User: The target is Group 1 truncated hemoglobin from Nitrospinota, possibly a single domain of it.

Target sequence: MDAKKSLFERVGGRAVLERVHKSFYDKLYAHPILKQFFAHKDQKEIEDQQTDFMTSNMGGGKIFTGKTPETCHRHLFITREWLDLRNALLAESLKECGIPEDLAGKWMDIQKAFERAVEKKDIGECKKRFATDEIIVAKTPGGAAGGNAASR

Starting minibinder: MSEIRKKAILKFREFLLEEFKNSEKVKAEVEELIEELLSKPIEEFADAFASFVAFIYYNDGDDLDLKISLEKAKEAFDELMEILKKYENQ

Every structure and outcome here is a prediction, with no binding measurements behind it.

The first trial swaps the binder's E to Q at position 44. What happens?

Advisor: The modelled interaction gets stronger, and this design becomes the current lead. E44, in the binder's third helix, has no steady contact, while Q44 grazes the target's T68, E70 and T71. Removing a negative charge near that E70 may be what helps.

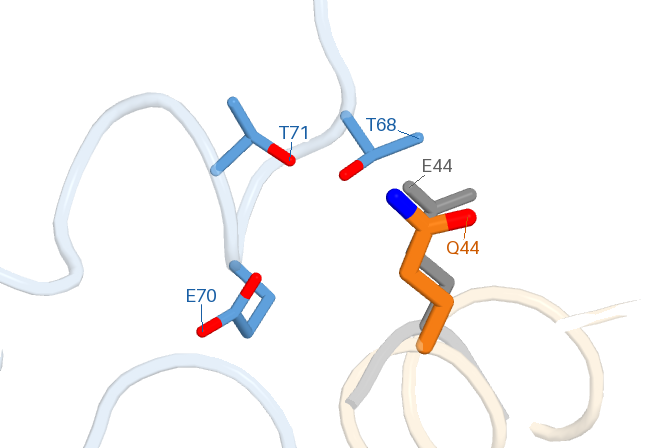
E to Q at binder position 44 near the target's T68, E70 and T71, with the old side chain gray, the new one orange and target residues blue. Dashes in these pictures mark polar contacts in a single prediction; the description keeps to bonds found in a majority of the models.

User: What about A to K at position 54 with D to S at position 78?

Advisor: The modelled interaction gets much weaker, with no reliable pose. In the current lead, A54 sits against the target's N57 and I110, and D78, in the fourth helix, forms a salt bridge with its R116. Crowding by lysine or loss of that bridge could each be responsible.

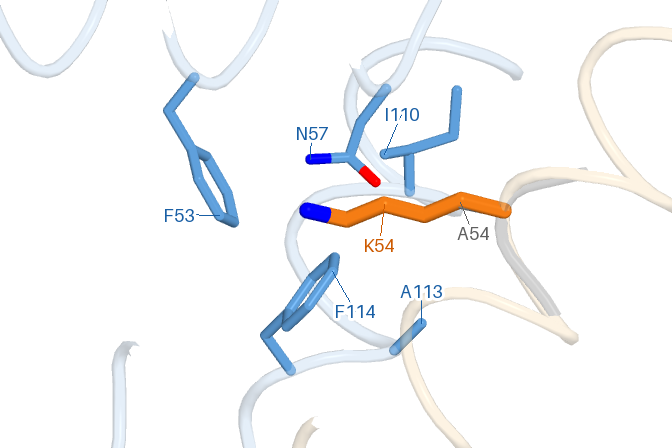
A to K at position 54, overlaid on the earlier pose, with the target's N57, I110 and F114.

User: And D to N at position 47?

Advisor: That weakens the modelled interaction. D47, in the third helix, hydrogen bonds to the target's T68 and the backbone of E70, and rests against T68, P69 and E70. N47 only leans on T68. The binder's Q44 gains hydrogen bonds to the target's T68, E70 and T71, but they apparently cannot replace the carboxylate's grip.

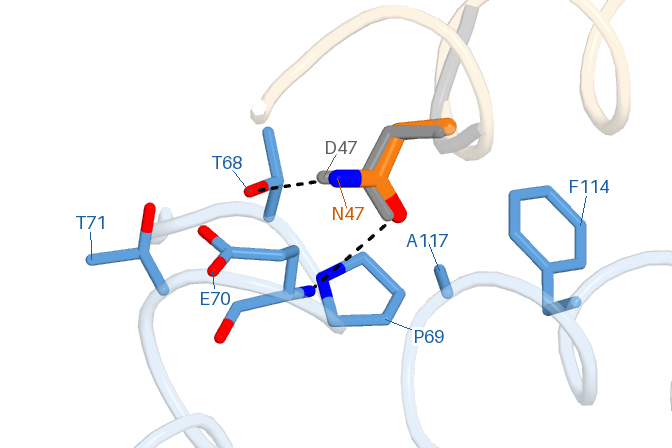
D to N at position 47, beside the target's T68, P69 and E70.

User: How does Y to N at position 57 fare with F to W at position 77?

Advisor: The modelled interaction is far weaker. The binder's Y57 lies against the target's D109 and I110, and its F77 against the target's R116. Both replacements only skim those partners. The lost packing probably matters, though neither swap can be singled out.

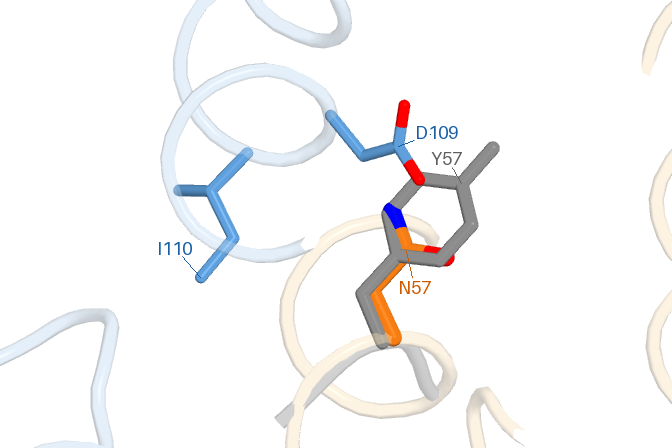
Y to N at position 57, with the target's D109 and I110.

User: What does Y to F at position 58 do?

Advisor: It makes the modelled interaction weaker. Both rings, near the end of the third helix, nestle against the target's L7, N57, M58 and G59. The hydroxyl seems to contribute, but the contacts do not show how.

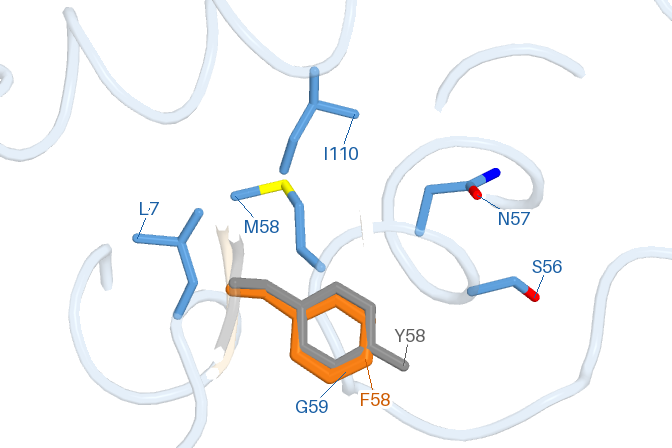
Y to F at position 58, near the target's L7, N57, M58 and G59.

User: Suppose we swap A to V at position 46 and D to K at position 47.

Advisor: The modelled interaction weakens sharply, and no dependable pose emerges. A46 normally tucks against the target's R116 and A117. Valine adds branching there while lysine removes the neighboring hydrogen-bonding carboxylate, and this trial cannot separate the effects.

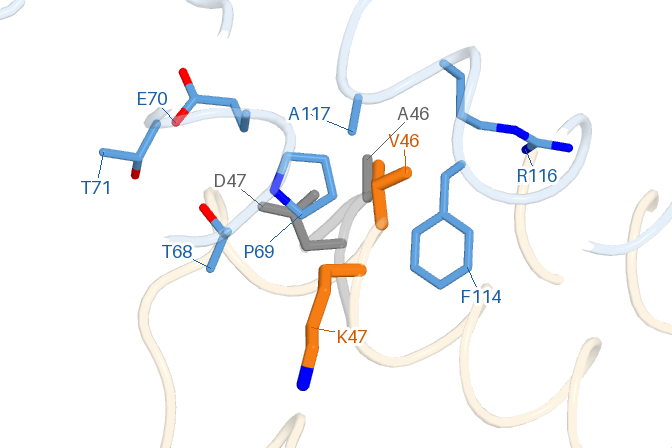
A to V at position 46 and D to K at position 47, with the target's T68, E70, R116 and A117.

User: And A to W at position 46 with D to Q at position 47?

Advisor: The result is a much weaker modelled interaction. W46 still meets the target's R116 and A117. Q47 keeps the hydrogen bond to the target's T68 and reaches F114, but misses the E70 backbone. The binder's Y58 and F77 also lose the target's L7 and R116, respectively, suggesting that the added bulk shifts the binder.

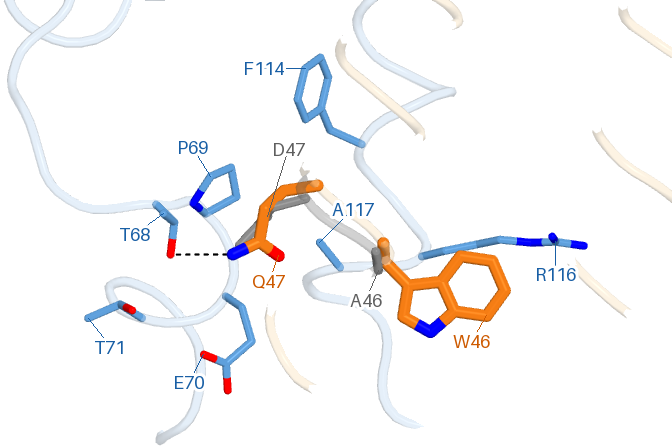
A to W at position 46 and D to Q at position 47, with the target's T68, F114 and R116.

User: What comes of K to N at position 40 plus E to S at position 43?

Advisor: The modelled interaction strengthens, so both swaps enter the current lead. Position 40, in a loop, has no lasting contact either way. In the third helix, E43's salt bridge with the target's K127 gives way to S43 brushing its E70 and R74. The binder's Q44 now hydrogen bonds to the target's T68, E70 and T71, while D47 stops packing against E70. Less negative charge nearby may help, but neither swap is isolated.

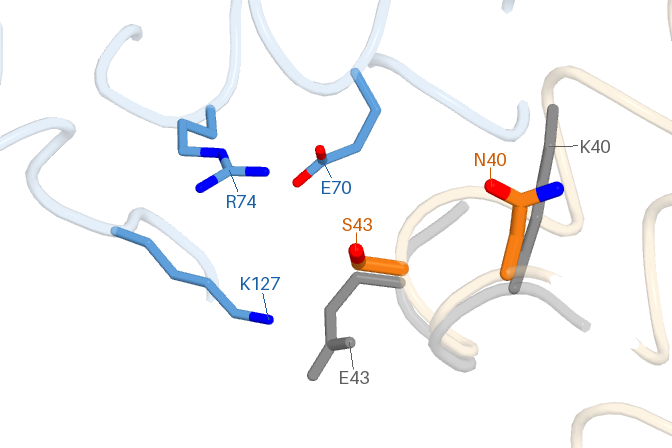
K to N at position 40 and E to S at position 43, with the target's E70, R74 and K127.

User: How about D to M at position 62?

Advisor: The modelled interaction gets weaker. D62, in the loop after the third helix, forms a salt bridge with the target's K106. Uncharged methionine finds no steady partner, so the charge pairing appears useful.

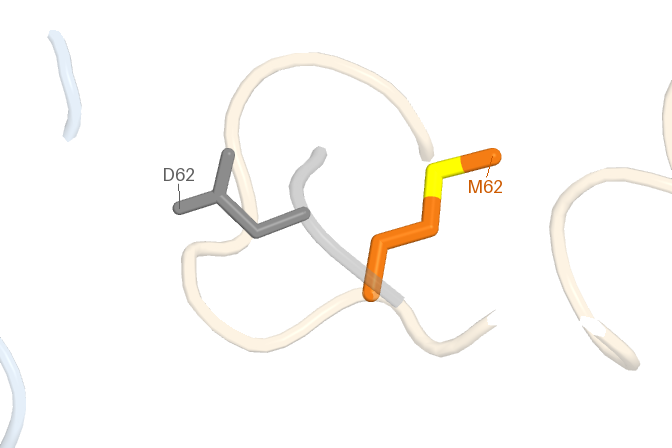
D to M at position 62, with the old binder overlaid on the new pose and no target residue close enough to draw.

User: What follows from Y to A at position 57?

Advisor: A weaker modelled interaction. Alanine gives up tyrosine's packing against the target's D109 and I110 and only grazes its K106. The binder's A54 also loses the target's N57. A methyl group is probably too small to cover this patch.

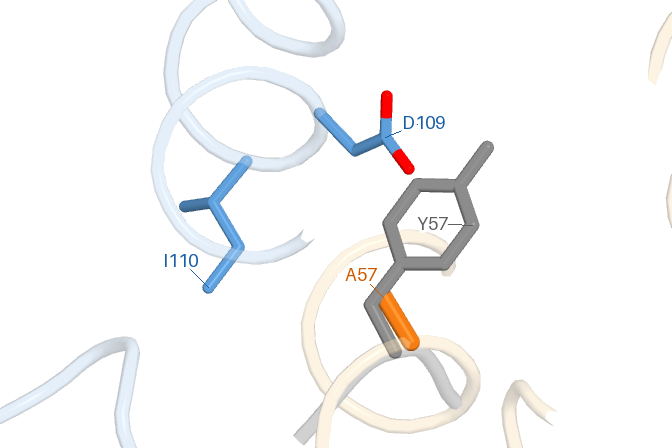
Y to A at position 57, beside the target's D109 and I110.

User: And A to D at position 50?

Advisor: The modelled interaction becomes far weaker, leaving no trustworthy pose. A50, midway along the third helix, fits against the target's A113 and F114. Burying a larger, charged group on that nonpolar surface is likely costly.

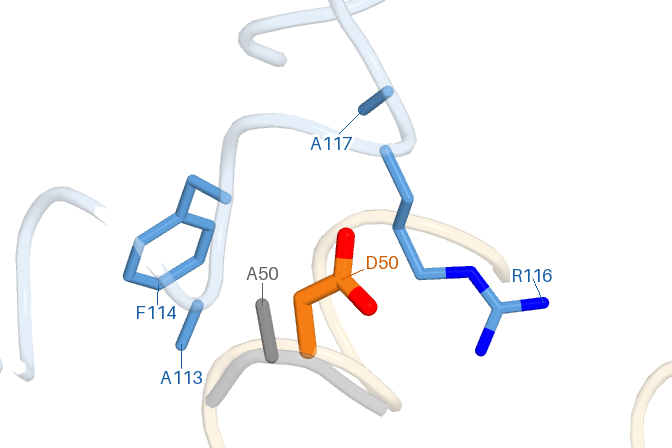
A to D at position 50, with the target's A113 and F114.

User: What about S to Q at position 51?

Advisor: The modelled interaction is essentially unchanged, and the current lead keeps serine. S51 lightly touches the target's N57 and F114, whereas the longer glutamine settles against F114. That closer contact brings no evident gain.

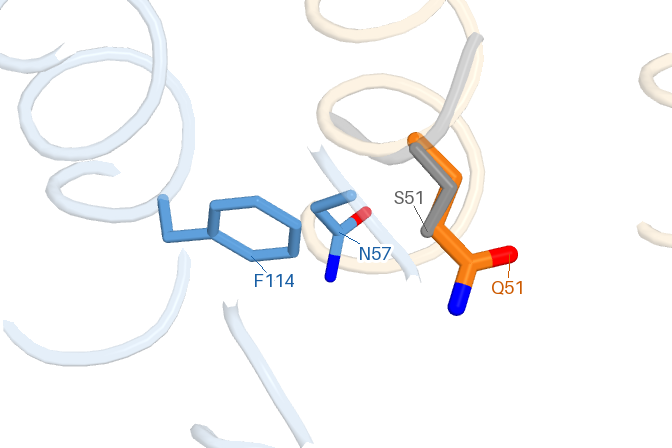
S to Q at position 51, near the target's N57 and F114.

User: Take A to F at position 46 together with D to S at position 47.

Advisor: The modelled interaction gets much weaker. F46 retains contact with the target's R116 and A117. S47 touches the target's P69 and hydrogen bonds to E70, but loses T68, and the binder's Q44 loses its hydrogen bonds. Either swap could be unsettling this polar cluster.

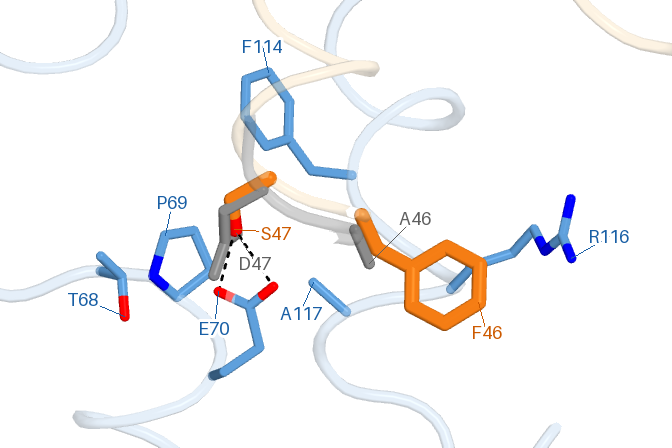
A to F at position 46 and D to S at position 47, with the target's T68, E70 and R116.

User: What does D to K at position 47 do alone?

Advisor: It greatly weakens the modelled interaction. Lysine lies against the target's T68, P69 and F114 without aspartate's hydrogen bonds, and the binder's Q44 loses its bond to the target's T71. Although the target's E70 is acidic, this spot seems to need a hydrogen-bond acceptor more than an opposite charge.

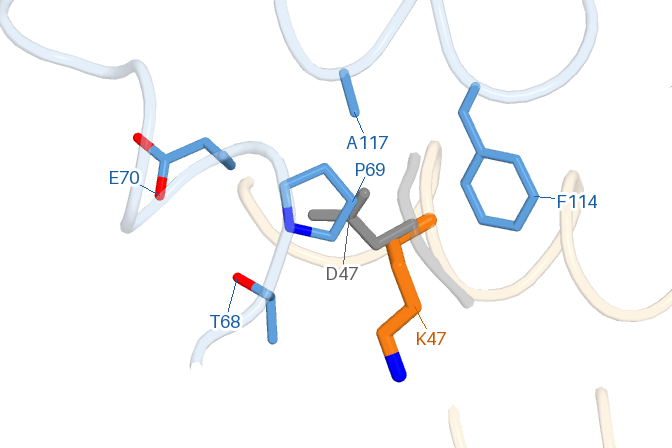
D to K at position 47, with the target's T68, P69, E70 and F114.

User: And S to A at position 43?

Advisor: The modelled interaction weakens. Serine skims the target's E70 and R74, and alanine its E70 and K127. A hydroxyl may suit these charged surroundings better, though such faint contacts explain little.

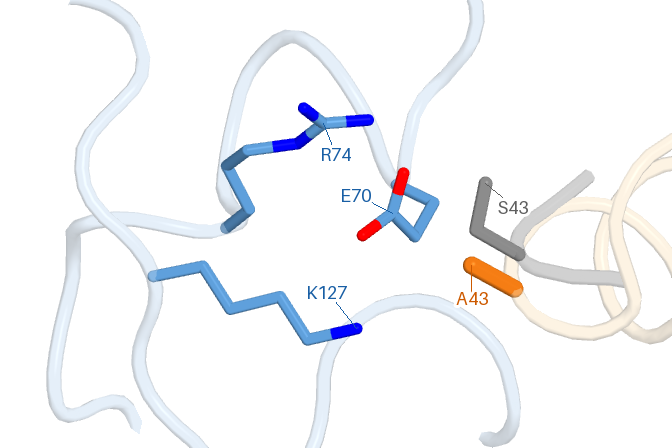
S to A at position 43, near the target's E70, R74 and K127.

User: How does A to G at position 46 fare?

Advisor: Here the modelled interaction is weaker. Without alanine's methyl group, packing against the target's R116 and A117 fades to a light touch. Glycine may also make the helix less stable.

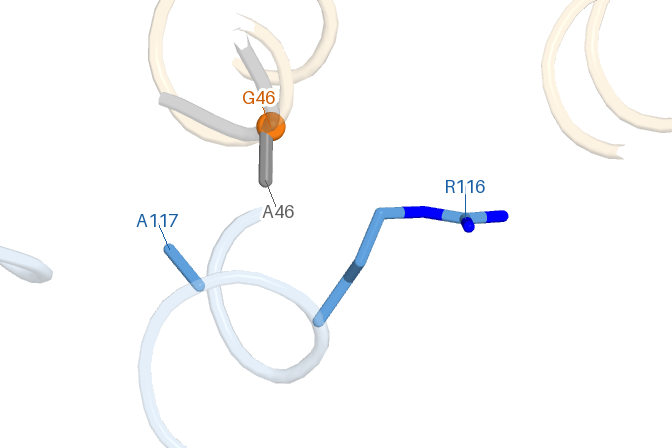
A to G at position 46, beside the target's R116 and A117.

User: What about D to H at position 47?

Advisor: The modelled interaction turns far weaker. Histidine rests against the target's T68, P69 and F114, but the hydrogen bonds to T68 and the E70 backbone disappear. As with lysine, packing seems a poor substitute.

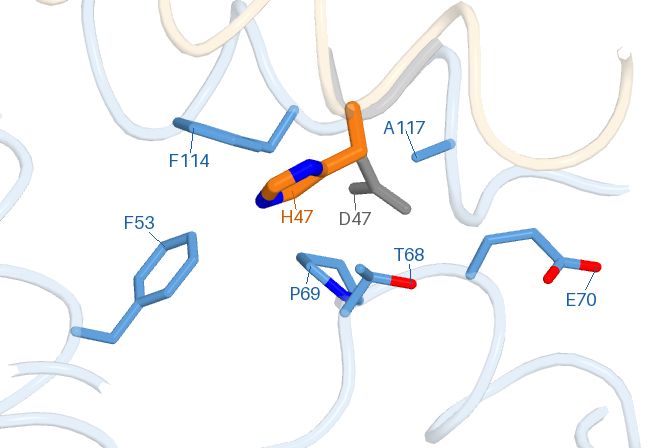
D to H at position 47, with the target's T68, P69, E70 and F114.

User: And Y to I at position 57?

Advisor: The modelled interaction gets stronger, making this the current lead. Isoleucine keeps tyrosine's packing against the target's D109 and I110 and adds its K106. A branched hydrophobic side chain may fit this patch better than a ring, while supplying the bulk alanine lacks.

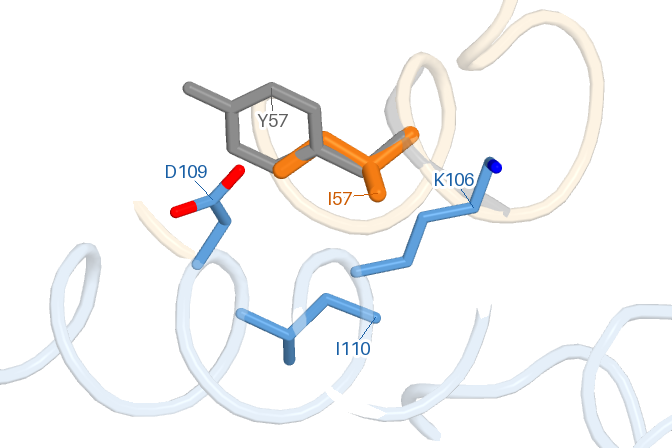
Y to I at position 57, with the target's K106, D109 and I110.

User: Which design is best overall?

Advisor: The one carrying K to N at position 40, E to S at position 43, E to Q at position 44 and Y to I at position 57. Its modelled interaction is far stronger than the starting design's, and its interface is confidently predicted.

Final sequence: MSEIRKKAILKFREFLLEEFKNSEKVKAEVEELIEELLSNPISQFADAFASFVAFIIYNDGDDLDLKISLEKAKEAFDELMEILKKYENQ

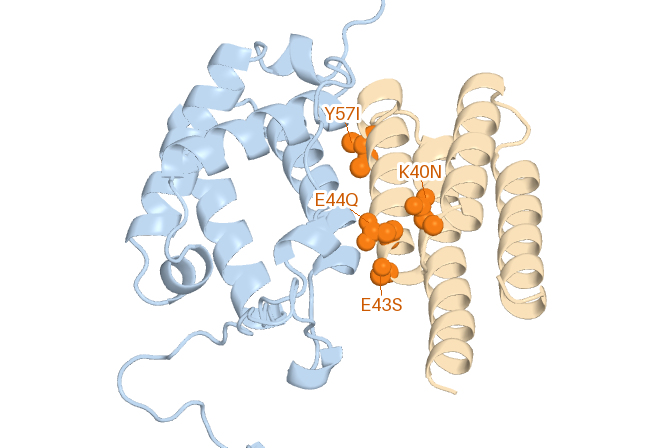
The whole final complex, with the target pale blue, the binder pale orange and side chains that differ from the start as orange spheres.

User: What does this target want from a binder?

Advisor: The predictions favor an interface carried by the third helix. At one end, the binder's D47 and Q44 hydrogen bond around the target's T68, E70 and T71, with serine preferred over alanine at position 43. Small nonpolar A46, A50, V53 and A54 fit against the target's N57 and its I110 to A117 surface. Farther along, isoleucine suits position 57 and tyrosine position 58.

Around this, the binder's acidic D60, D62 and D78 pair with the target's K4, K106 and R116, respectively, and the binder's F77 rests on that arginine. Of these, only D62 is tested alone.

The predictions argue against replacing D47, putting aspartate at position 50, trimming position 46 to glycine or 57 to alanine, and removing Y58's hydroxyl or D62's charge. Larger side chains at positions 46 and 54 also look risky, though they appear only alongside other swaps.